# Reading the Interface Between a Minibinder and a Phosphoesterase

The surface covered by our minibinder is the exposed edge of a β-sheet in a bacterial phosphoesterase, with a largely hydrophobic patch to one side and a helix to the other. All structures and outcomes here are computed predictions, untested at the bench.

Target sequence: MTRIGLLSDTHGYLDDRIAHHLRDCDEIWHAGDFGDARVVDELQSLAPRFRGVYGNIDGTDVRRTQPLVQNFEVEGLRVLMTHIGGYPGHYAPAARPLLAAAQPGLFITGHSHILRVMPDKKLGLLHLNPGAAGRHGFHQVRTLLRFGIEAGKVVDLQAVELGKRAG

Starting binder: QEEEYFIDLELLMKAARKELGIEGKELTLTINVENFTPETMRKFAKNPFATAKELGIKFEYDDEEEEQ

This is the structural model for those sequences.
Amino acid sequence: MTRIGLLSDTHGYLDDRIAHHLRDCDEIWHAGDFGDARVVDELQSLAPRFRGVYGNIDGTDVRRTQPLVQNFEVEGLRVLMTHIGGYPGHYAPAARPLLAAAQPGLFITGHSHILRVMPDKKLGLLHLNPGAAGRHGFHQVRTLLRFGIEAGKVVDLQAVELGKRAG
Amino acid sequence: QEEEYFIDLELLMKAARKELGIEGKELTLTINVENFTPETMRKFAKNPFATAKELGIKFEYDDEEEEQ
Repeated sequence: MTRIGLLSDTHGYLDDRIAHHLRDCDEIWHAGDFGDARVVDELQSLAPRFRGVYGNIDGTDVRRTQPLVQNFEVEGLRVLMTHIGGYPGHYAPAARPLLAAAQPGLFITGHSHILRVMPDKKLGLLHLNPGAAGRHGFHQVRTLLRFGIEAGKVVDLQAVELGKRAG
Repeated sequence: QEEEYFIDLELLMKAARKELGIEGKELTLTINVENFTPETMRKFAKNPFATAKELGIKFEYDDEEEEQ
């Protein structure tokens, strides 16, 4: 089983609460809008493998090392990740040819800041959006996902809603 | 066919915090996506917390970071 920590939309913000949930993962995946290349560097240091895609706010400092799309396989599961992709029933125009070509079992996006776990029976995939892990504000909810991949399936899916720090 | 079936997890977490009295604390939900059916999704829309318990969604909260 490969353990995955999945986050998105950090917008330049990474704290000890995020790091705590990611440091025991085999891989960390970031679905875009890093906000700062230092976020890339810090996340790369937390796990043996890191996979990221750039988002719409990311500048050349992030885009130099992070592609627009990730298409890869882990334990028999085909994964497609891109920042702006929509969700089942409402896929973005740019995502449709990518989905057709990759035929993934797991499709990951960010961008909307909305935590989503949605099966798509028509395409035979699971869609995940980890929500926004960064952006600190008095109305903002911060989230991330953790899960395992085993025998071509997502297992032990955990949705973490980060609380406020003490004080 | 079925077009969109999902659990609104943000709504569920909000309801859970209210029921459990855990404002400001970190909340972790463990989810089995195999239980996501059209029927269970319709029940979820009416009563998120009760339906989540029927689906076996586990709720954990802690003041400290989770460790292994």

The binder's first strand pairs with target Leu157, Ala159 and Glu161, and its first helix lies against target Leu115 and Val117. Substitutions are always in the binder. Each design is built on the running best and compared with it, and only predicted improvements carry forward.

## The sheet edge and its flanks

Problem: Does the design with Arg17→Lys, Glu26→Leu and Asp62→Glu outperform the starting binder?

Solution: Yes, it is predicted to, and becomes the running best. On the first strand, Glu26 had a salt bridge to target Arg17 and a hydrogen bond to target His21; leucine instead rests against target Arg17, Glu161 and Leu162, whose carbon-rich portions may suit it. Binder Lys17 keeps the salt bridge to target Glu161, and Glu62 grazes target His21. No substitution earns sole credit.

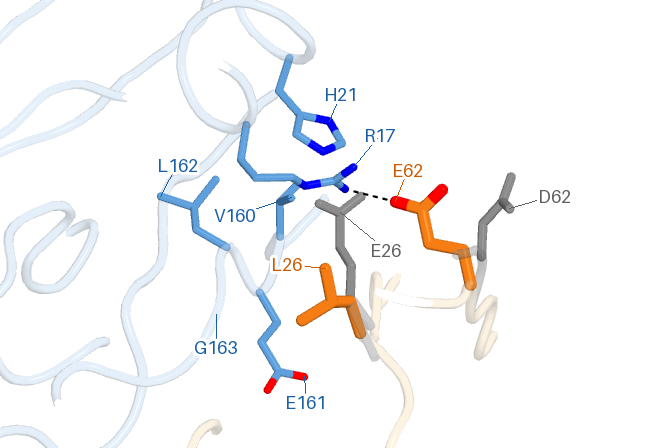
Glu26→Leu and Asp62→Glu, with old side chains gray, new ones orange, and target residues including Arg17, His21 and Leu162 blue. The close-ups each come from a single predicted structure, whose polar contacts are dashed; a bond that most other predictions lack is treated as absent in the text.

Problem: What do Glu4→Ile and Leu27→Arg do to the strength of the complex?

Solution: They greatly weaken it, by prediction. Binder Glu4 had hydrogen-bonded to target His90, and Leu27 had paired its backbone with target Glu161. The new binder cannot be placed reliably, so its contacts offer no explanation.

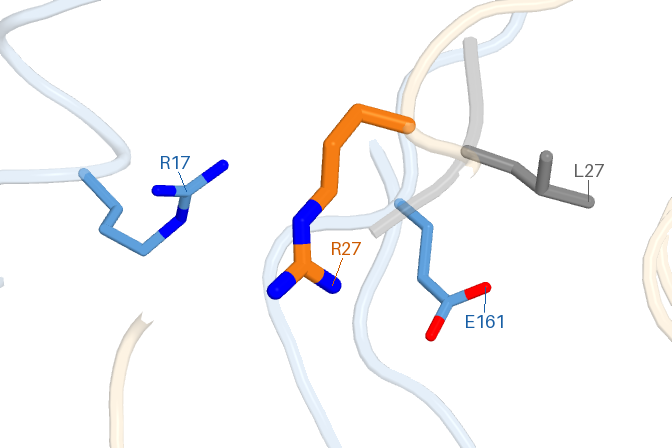
Leu27→Arg with target Arg17 and Glu161.

Problem: How would you describe the impact of Leu26→Glu, Glu54→Ala and Glu62→Asp on binding?

Solution: Negative, the prediction says. Glu26 regains its polar partners but stops packing against target Glu161, while binder positions 54 and 62 make no lasting contact. This partial reversal is consistent with a preference for leucine at 26.

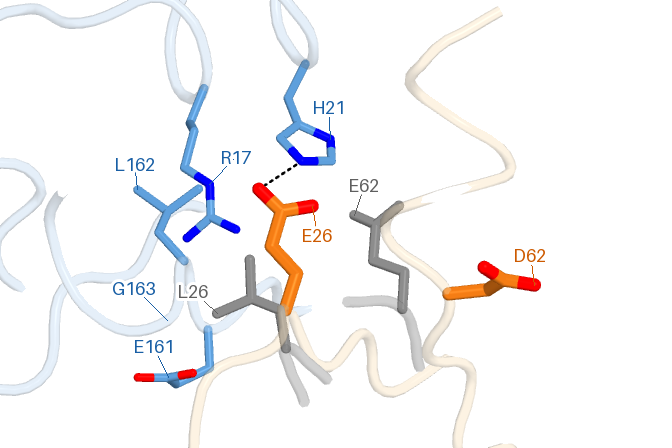
Leu26→Glu and Glu62→Asp with target Arg17, His21 and Leu162.

Problem: Do Glu10→Ile and Met13→Arg damage binding?

Solution: They don't; predicted binding is stable, and the running best stays. In the first helix, Arg13 trades methionine's contact with target Ala159 for packing against Val141 and a salt bridge to Glu161. Ile10 only brushes target Leu115. Gains and losses may cancel.

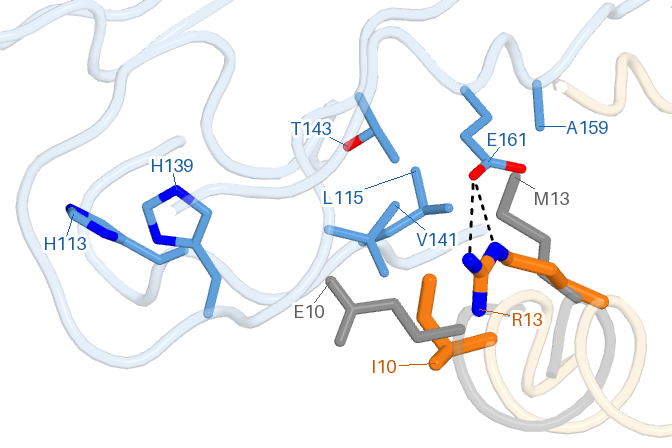
Met13→Arg and Glu10→Ile with target Leu115, Val141 and Glu161.

Problem: Does the design with Leu26→Glu, Leu29→Phe and Glu67→Trp outperform the running best?

Solution: No, it is predicted to underperform badly. Glu26 forms a salt bridge to target Arg17 but gives up packing against Glu161 and Leu162. In the binder's tail, Trp67 replaces a salt bridge to that arginine with packing. Phe29 keeps its backbone bond to target Ala159 and adds packing there, apparently without compensating.

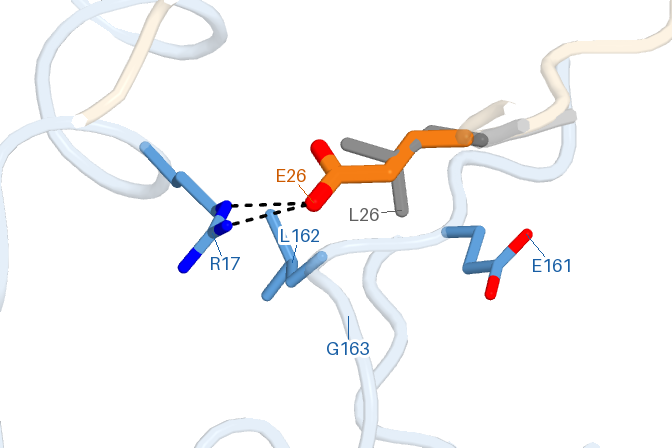
Leu26→Glu with target Arg17, Glu161 and Leu162.

## The hydrophobic patch

Problem: What do Leu9→Val, Glu34→Lys and Phe36→Lys do to the complex?

Solution: They sharply weaken the modelled complex. The shorter Val9 reaches target Leu115 but no longer Val117. Lys36 merely skims target Val117 and Pro119, which phenylalanine had covered, and position 34 loses a faint contact with target Lys153. Uncovering the hydrophobic patch is a plausible cause.

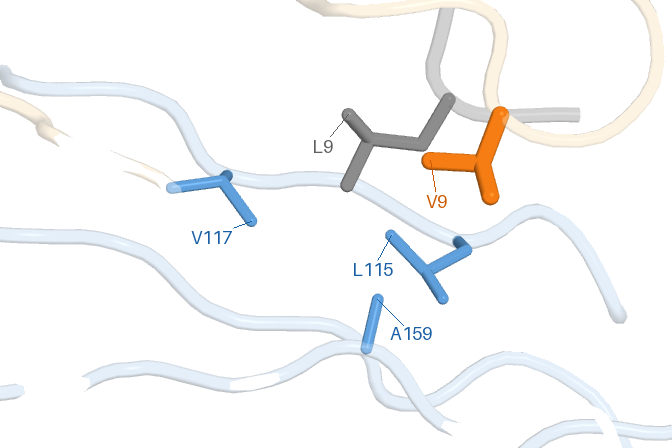
Leu9→Val with target Leu115, Val117 and Ala159.

Problem: What impact do Glu10→Ile and Ala15→Val have on binding?

Solution: A positive one is predicted, and both join the running best. Ile10 settles against target Leu115 and Val141, nonpolar side chains that glutamate hardly reached. Val15 has no stable target contact. Ile10 brought no net gain alongside Arg13, so its neighbours may matter, or Val15 may help indirectly.

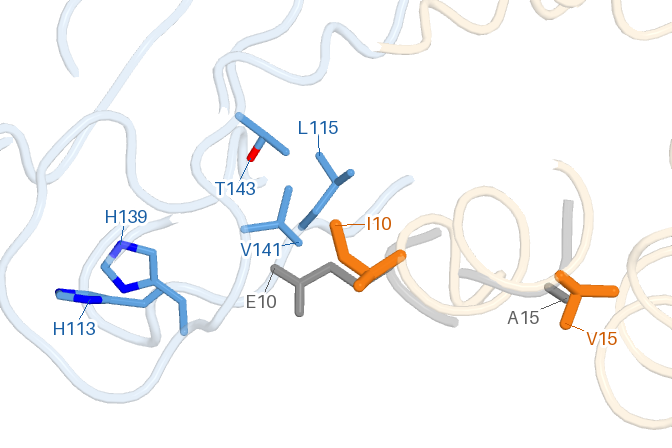
Glu10→Ile and Ala15→Val with target Leu115 and Val141.

Problem: Do Phe6→Asn, Leu29→Ile and Met41→Gln harm binding?

Solution: They don't; predicted binding improves, and all three carry forward. Phe6 lay against target Met118; Asn6 also contacts target Arg116 and hydrogen-bonds to the backbone of Val117. Binder Ile7 now pairs with that backbone too, while Leu9 shifts from target Leu115 and Val117 to Ala159. Contacts at binder positions 29 and 41 are unchanged, suggesting, without proving, that the gain comes from anchoring the N-terminal loop.

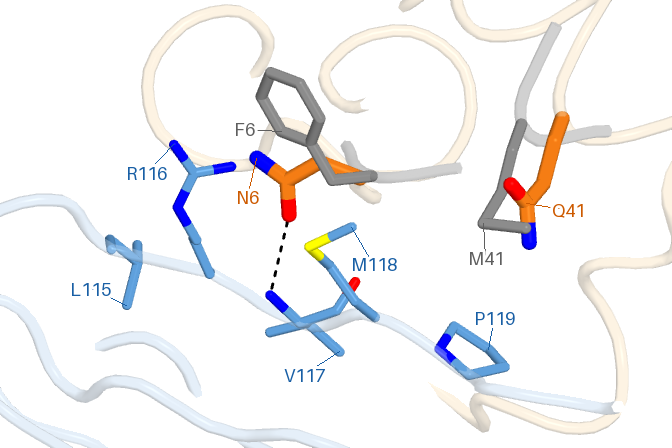
Phe6→Asn and Met41→Gln with target Arg116, Val117, Met118 and Pro119.

## The first strand and the loop beyond

Problem: Does the design with Val33→Ile, Glu34→Gln and Glu62→Met outperform the running best?

Solution: No, they are predicted to perform alike. The larger Ile33 reaches target Leu157 as well as Leu126, but Gln34 and Met62 forfeit salt bridges to target Lys153 and Arg17. Added packing may offset the lost charge pairs.

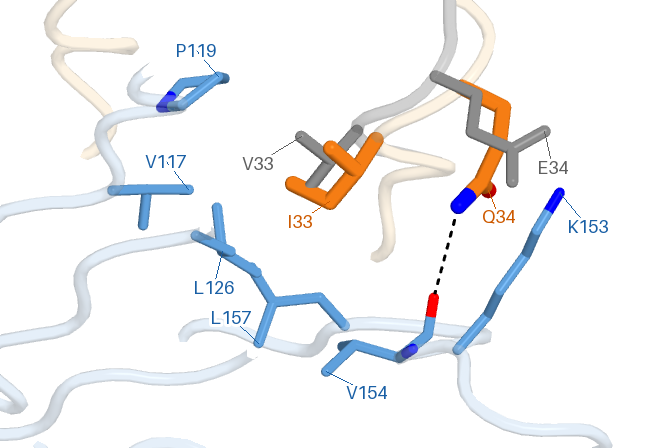
Val33→Ile and Glu34→Gln with target Leu126, Lys153 and Leu157.

Problem: What do Ile31→Leu, Asn32→Ile and Glu60→Ser do to the strength of the complex?

Solution: They are expected to weaken it. Leu31 keeps the backbone bond to target Leu157 and adds contact with Val117, while binder Asn6 and Ile7 lose their bonds to that valine. Ile32 and Ser60 stay off the target. Perhaps leucine's different branching crowds the loop.

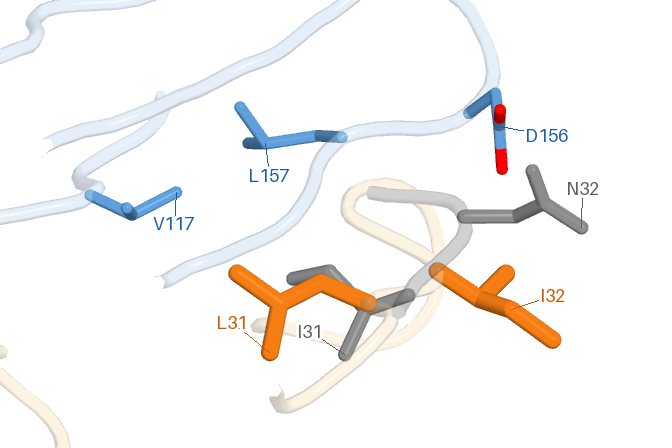
Ile31→Leu and Asn32→Ile with target Val117, Asp156 and Leu157.

Problem: How would you describe the impact of Ile31→Pro, Glu34→Gln and Glu65→Gln?

Solution: Strongly negative for predicted binding. Proline has no amide hydrogen to donate, and the backbone bond to target Leu157 disappears, along with binder Thr30's contacts to target Asp156 and Gln158. Gln34 and Gln65 make no lasting contact. Since Gln34 was tolerated earlier, broken strand pairing is the likelier cause.

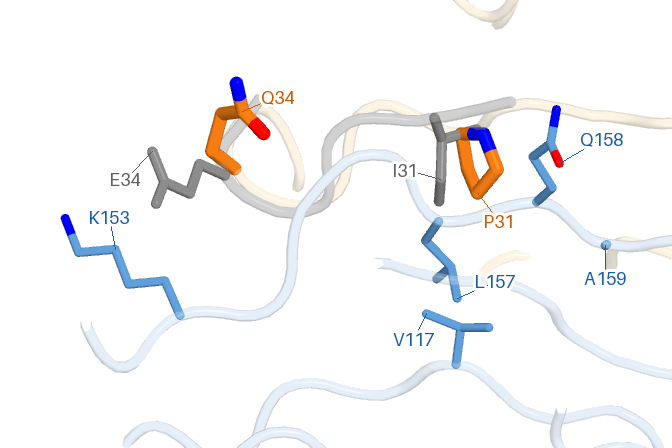
Ile31→Pro and Glu34→Gln with target Lys153, Leu157 and Gln158.

## The N-terminal loop, first helix and paired strand

Problem: Do Glu2→Arg, Asn6→Ile and Leu9→Ile damage binding?

Solution: They do; predicted binding suffers. Arg2 loses the hydrogen bond to target Tyr87, and Ile6, lacking a polar side chain, lets go of target Arg116, Val117 and Met118. Ile9 moves from target Ala159 to Leu115 and Val117. The loop's polar contacts seem worth keeping.

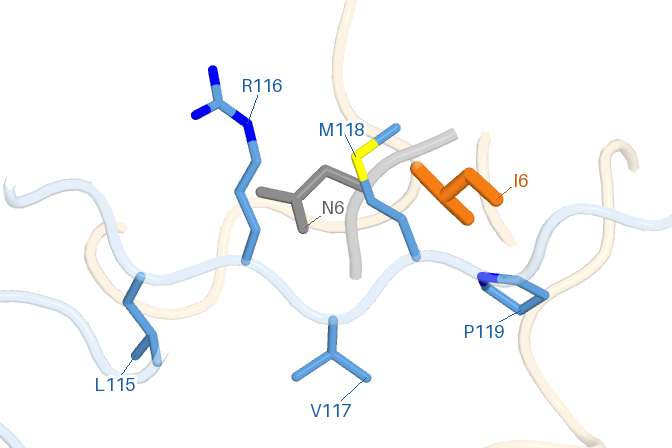
Asn6→Ile with target Arg116, Val117 and Met118.

Problem: Does the design with Leu9→Tyr and Glu67→Gln outperform the running best?

Solution: No, it underperforms in the prediction. Tyr9 lies on target Leu115 and Val117 instead of Ala159, and binder Ile7 loses its pairing with target Val117, possibly displaced by the ring. Neutral Gln67 also surrenders a salt bridge to target Arg17.

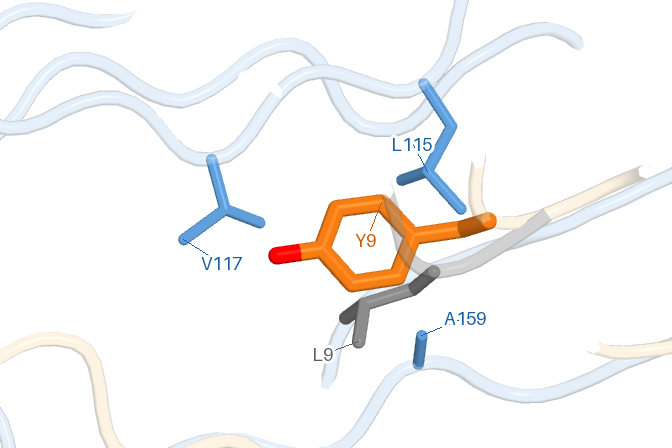
Leu9→Tyr with target Leu115, Val117 and Ala159.

Problem: What do Leu26→Lys and Ile29→Met do to the complex?

Solution: They lower its computed strength. Where leucine packed against target Arg17, lysine brings a second positive charge, probably a repulsive one. Met29 keeps the backbone bond to target Ala159, but binder Asn6 and Ile7 lose their bonds to target Val117.

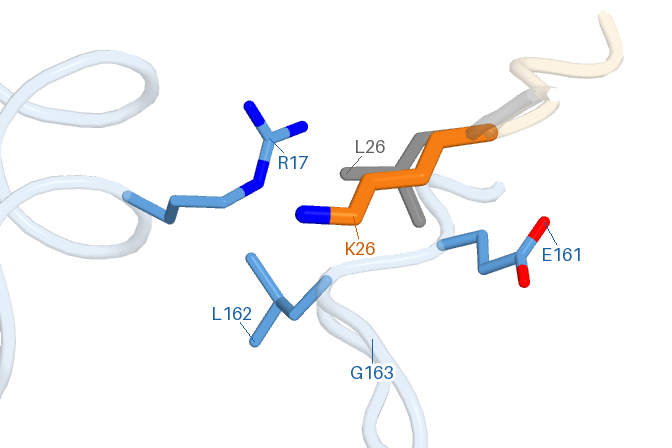
Leu26→Lys with target Arg17, Glu161 and Leu162.

Problem: What impact do Asn6→Ser and Glu65→Lys have on binding?

Solution: A negative one is expected. Ser6 retains only the contact with target Met118, perhaps being too short to bond to Val117, and binder Ile7 comes unpaired. Lys65 loses a glancing contact with target Arg17.

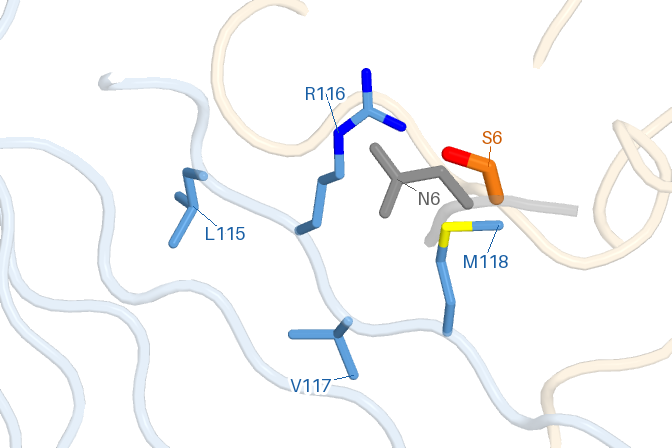
Asn6→Ser with target Arg116, Val117 and Met118.

Problem: Do Leu9→Pro, Thr28→Ser and Glu34→Asp harm binding?

Solution: They do; modelled binding suffers greatly. Pro9 contacts target Leu115 instead of Ala159, and binder Asn6 and Thr30 lose hydrogen bonds. Ser28 still meets target Gln158, and Asp34 keeps the salt bridge to target Lys153, so suspicion falls on proline distorting the first helix.

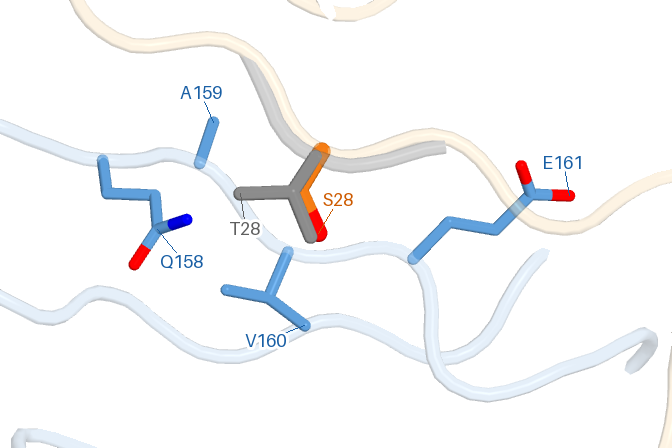
Thr28→Ser with target Gln158 and Val160.

## The tail and other peripheral contacts

Problem: Does the design with Leu27→Trp, Pro38→Asp and Glu64→Gln outperform the running best?

Solution: No, it is predicted to underperform. Trp27 preserves the backbone bonding to target Glu161, Asp38 gains a salt bridge to target Lys121, and position 64 loses a backbone hydrogen bond to target Arg17. These contacts do not clearly explain the decline.

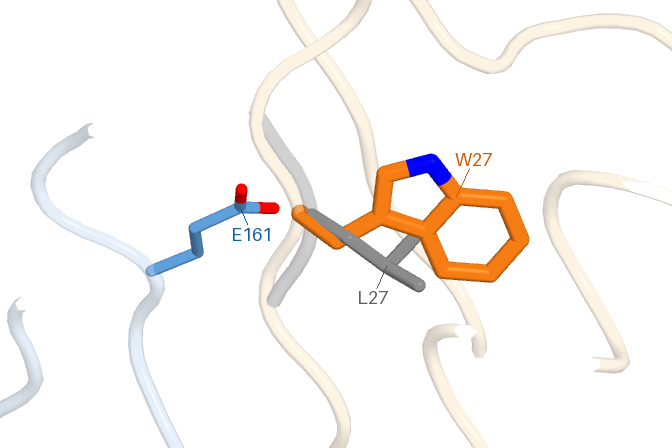
Leu27→Trp with target Glu161.

Problem: What do Glu3→Asp, Asp63→Glu and Glu65→Asp do to the strength of the complex?

Solution: Nothing notable is predicted. Position 63 loses its backbone hydrogen bond to target Arg17 as Asp65 gains a salt bridge there, and position 3 stays off the target. With charge conserved, the tail may simply swap contacts.

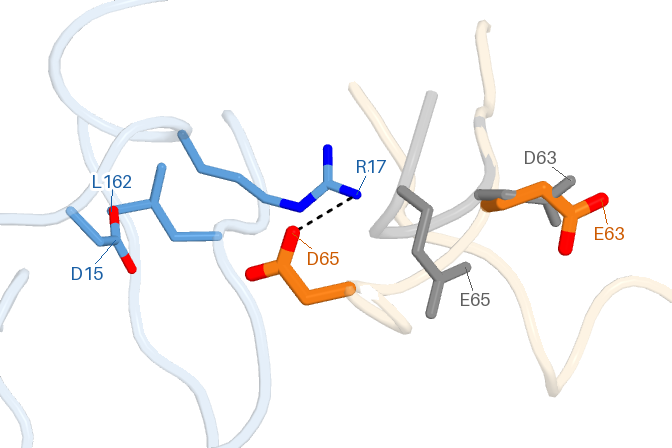
Glu65→Asp and Asp63→Glu, with the old binder overlaid on the new pose, beside target Asp15, Arg17 and Leu162.

## The whole interface

The best design overall carries Phe6→Asn, Glu10→Ile, Ala15→Val, Arg17→Lys, Glu26→Leu, Leu29→Ile, Met41→Gln and Asp62→Glu. It is predicted to bind far better than the starting binder, with a confidently modelled interface.

Final binder: QEEEYNIDLILLMKVAKKELGIEGKLLTITINVENFTPETQRKFAKNPFATAKELGIKFEYEDEEEEQ

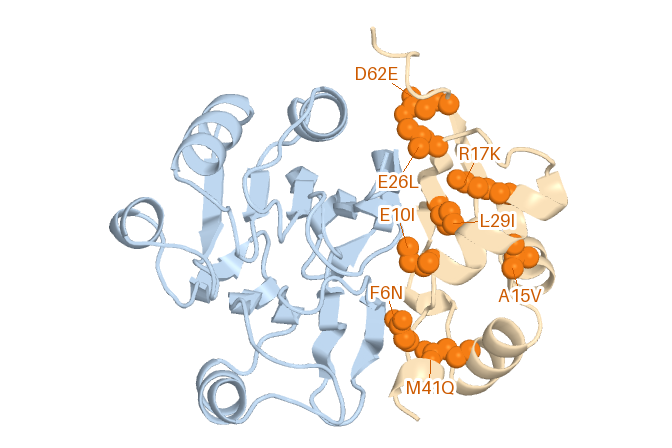
The final complex, with the target pale blue, the binder pale orange, and side chains that differ from the start as orange spheres.

What does this target want? The predictions favor a binder strand whose positions 27, 29 and 31 pair with target Glu161, Ala159 and Leu157, with leucine at 26. They favor nonpolar side chains at binder positions 9, 10 and 36, and asparagine at 6, which joins Ile7 in bonding to the backbone of target Val117. Complementary charges line the rim: binder Lys17 meets target Glu161, binder Glu34 meets target Lys153, and an acidic tail meets target Arg17, though some of these pairs appear replaceable.

Because substitutions came in groups, individual preferences remain inferences. The predictions argue against proline in the paired strand or first helix, glutamate or lysine at 26, arginine at 27, lysine at 36, and replacing Asn6 or Leu9.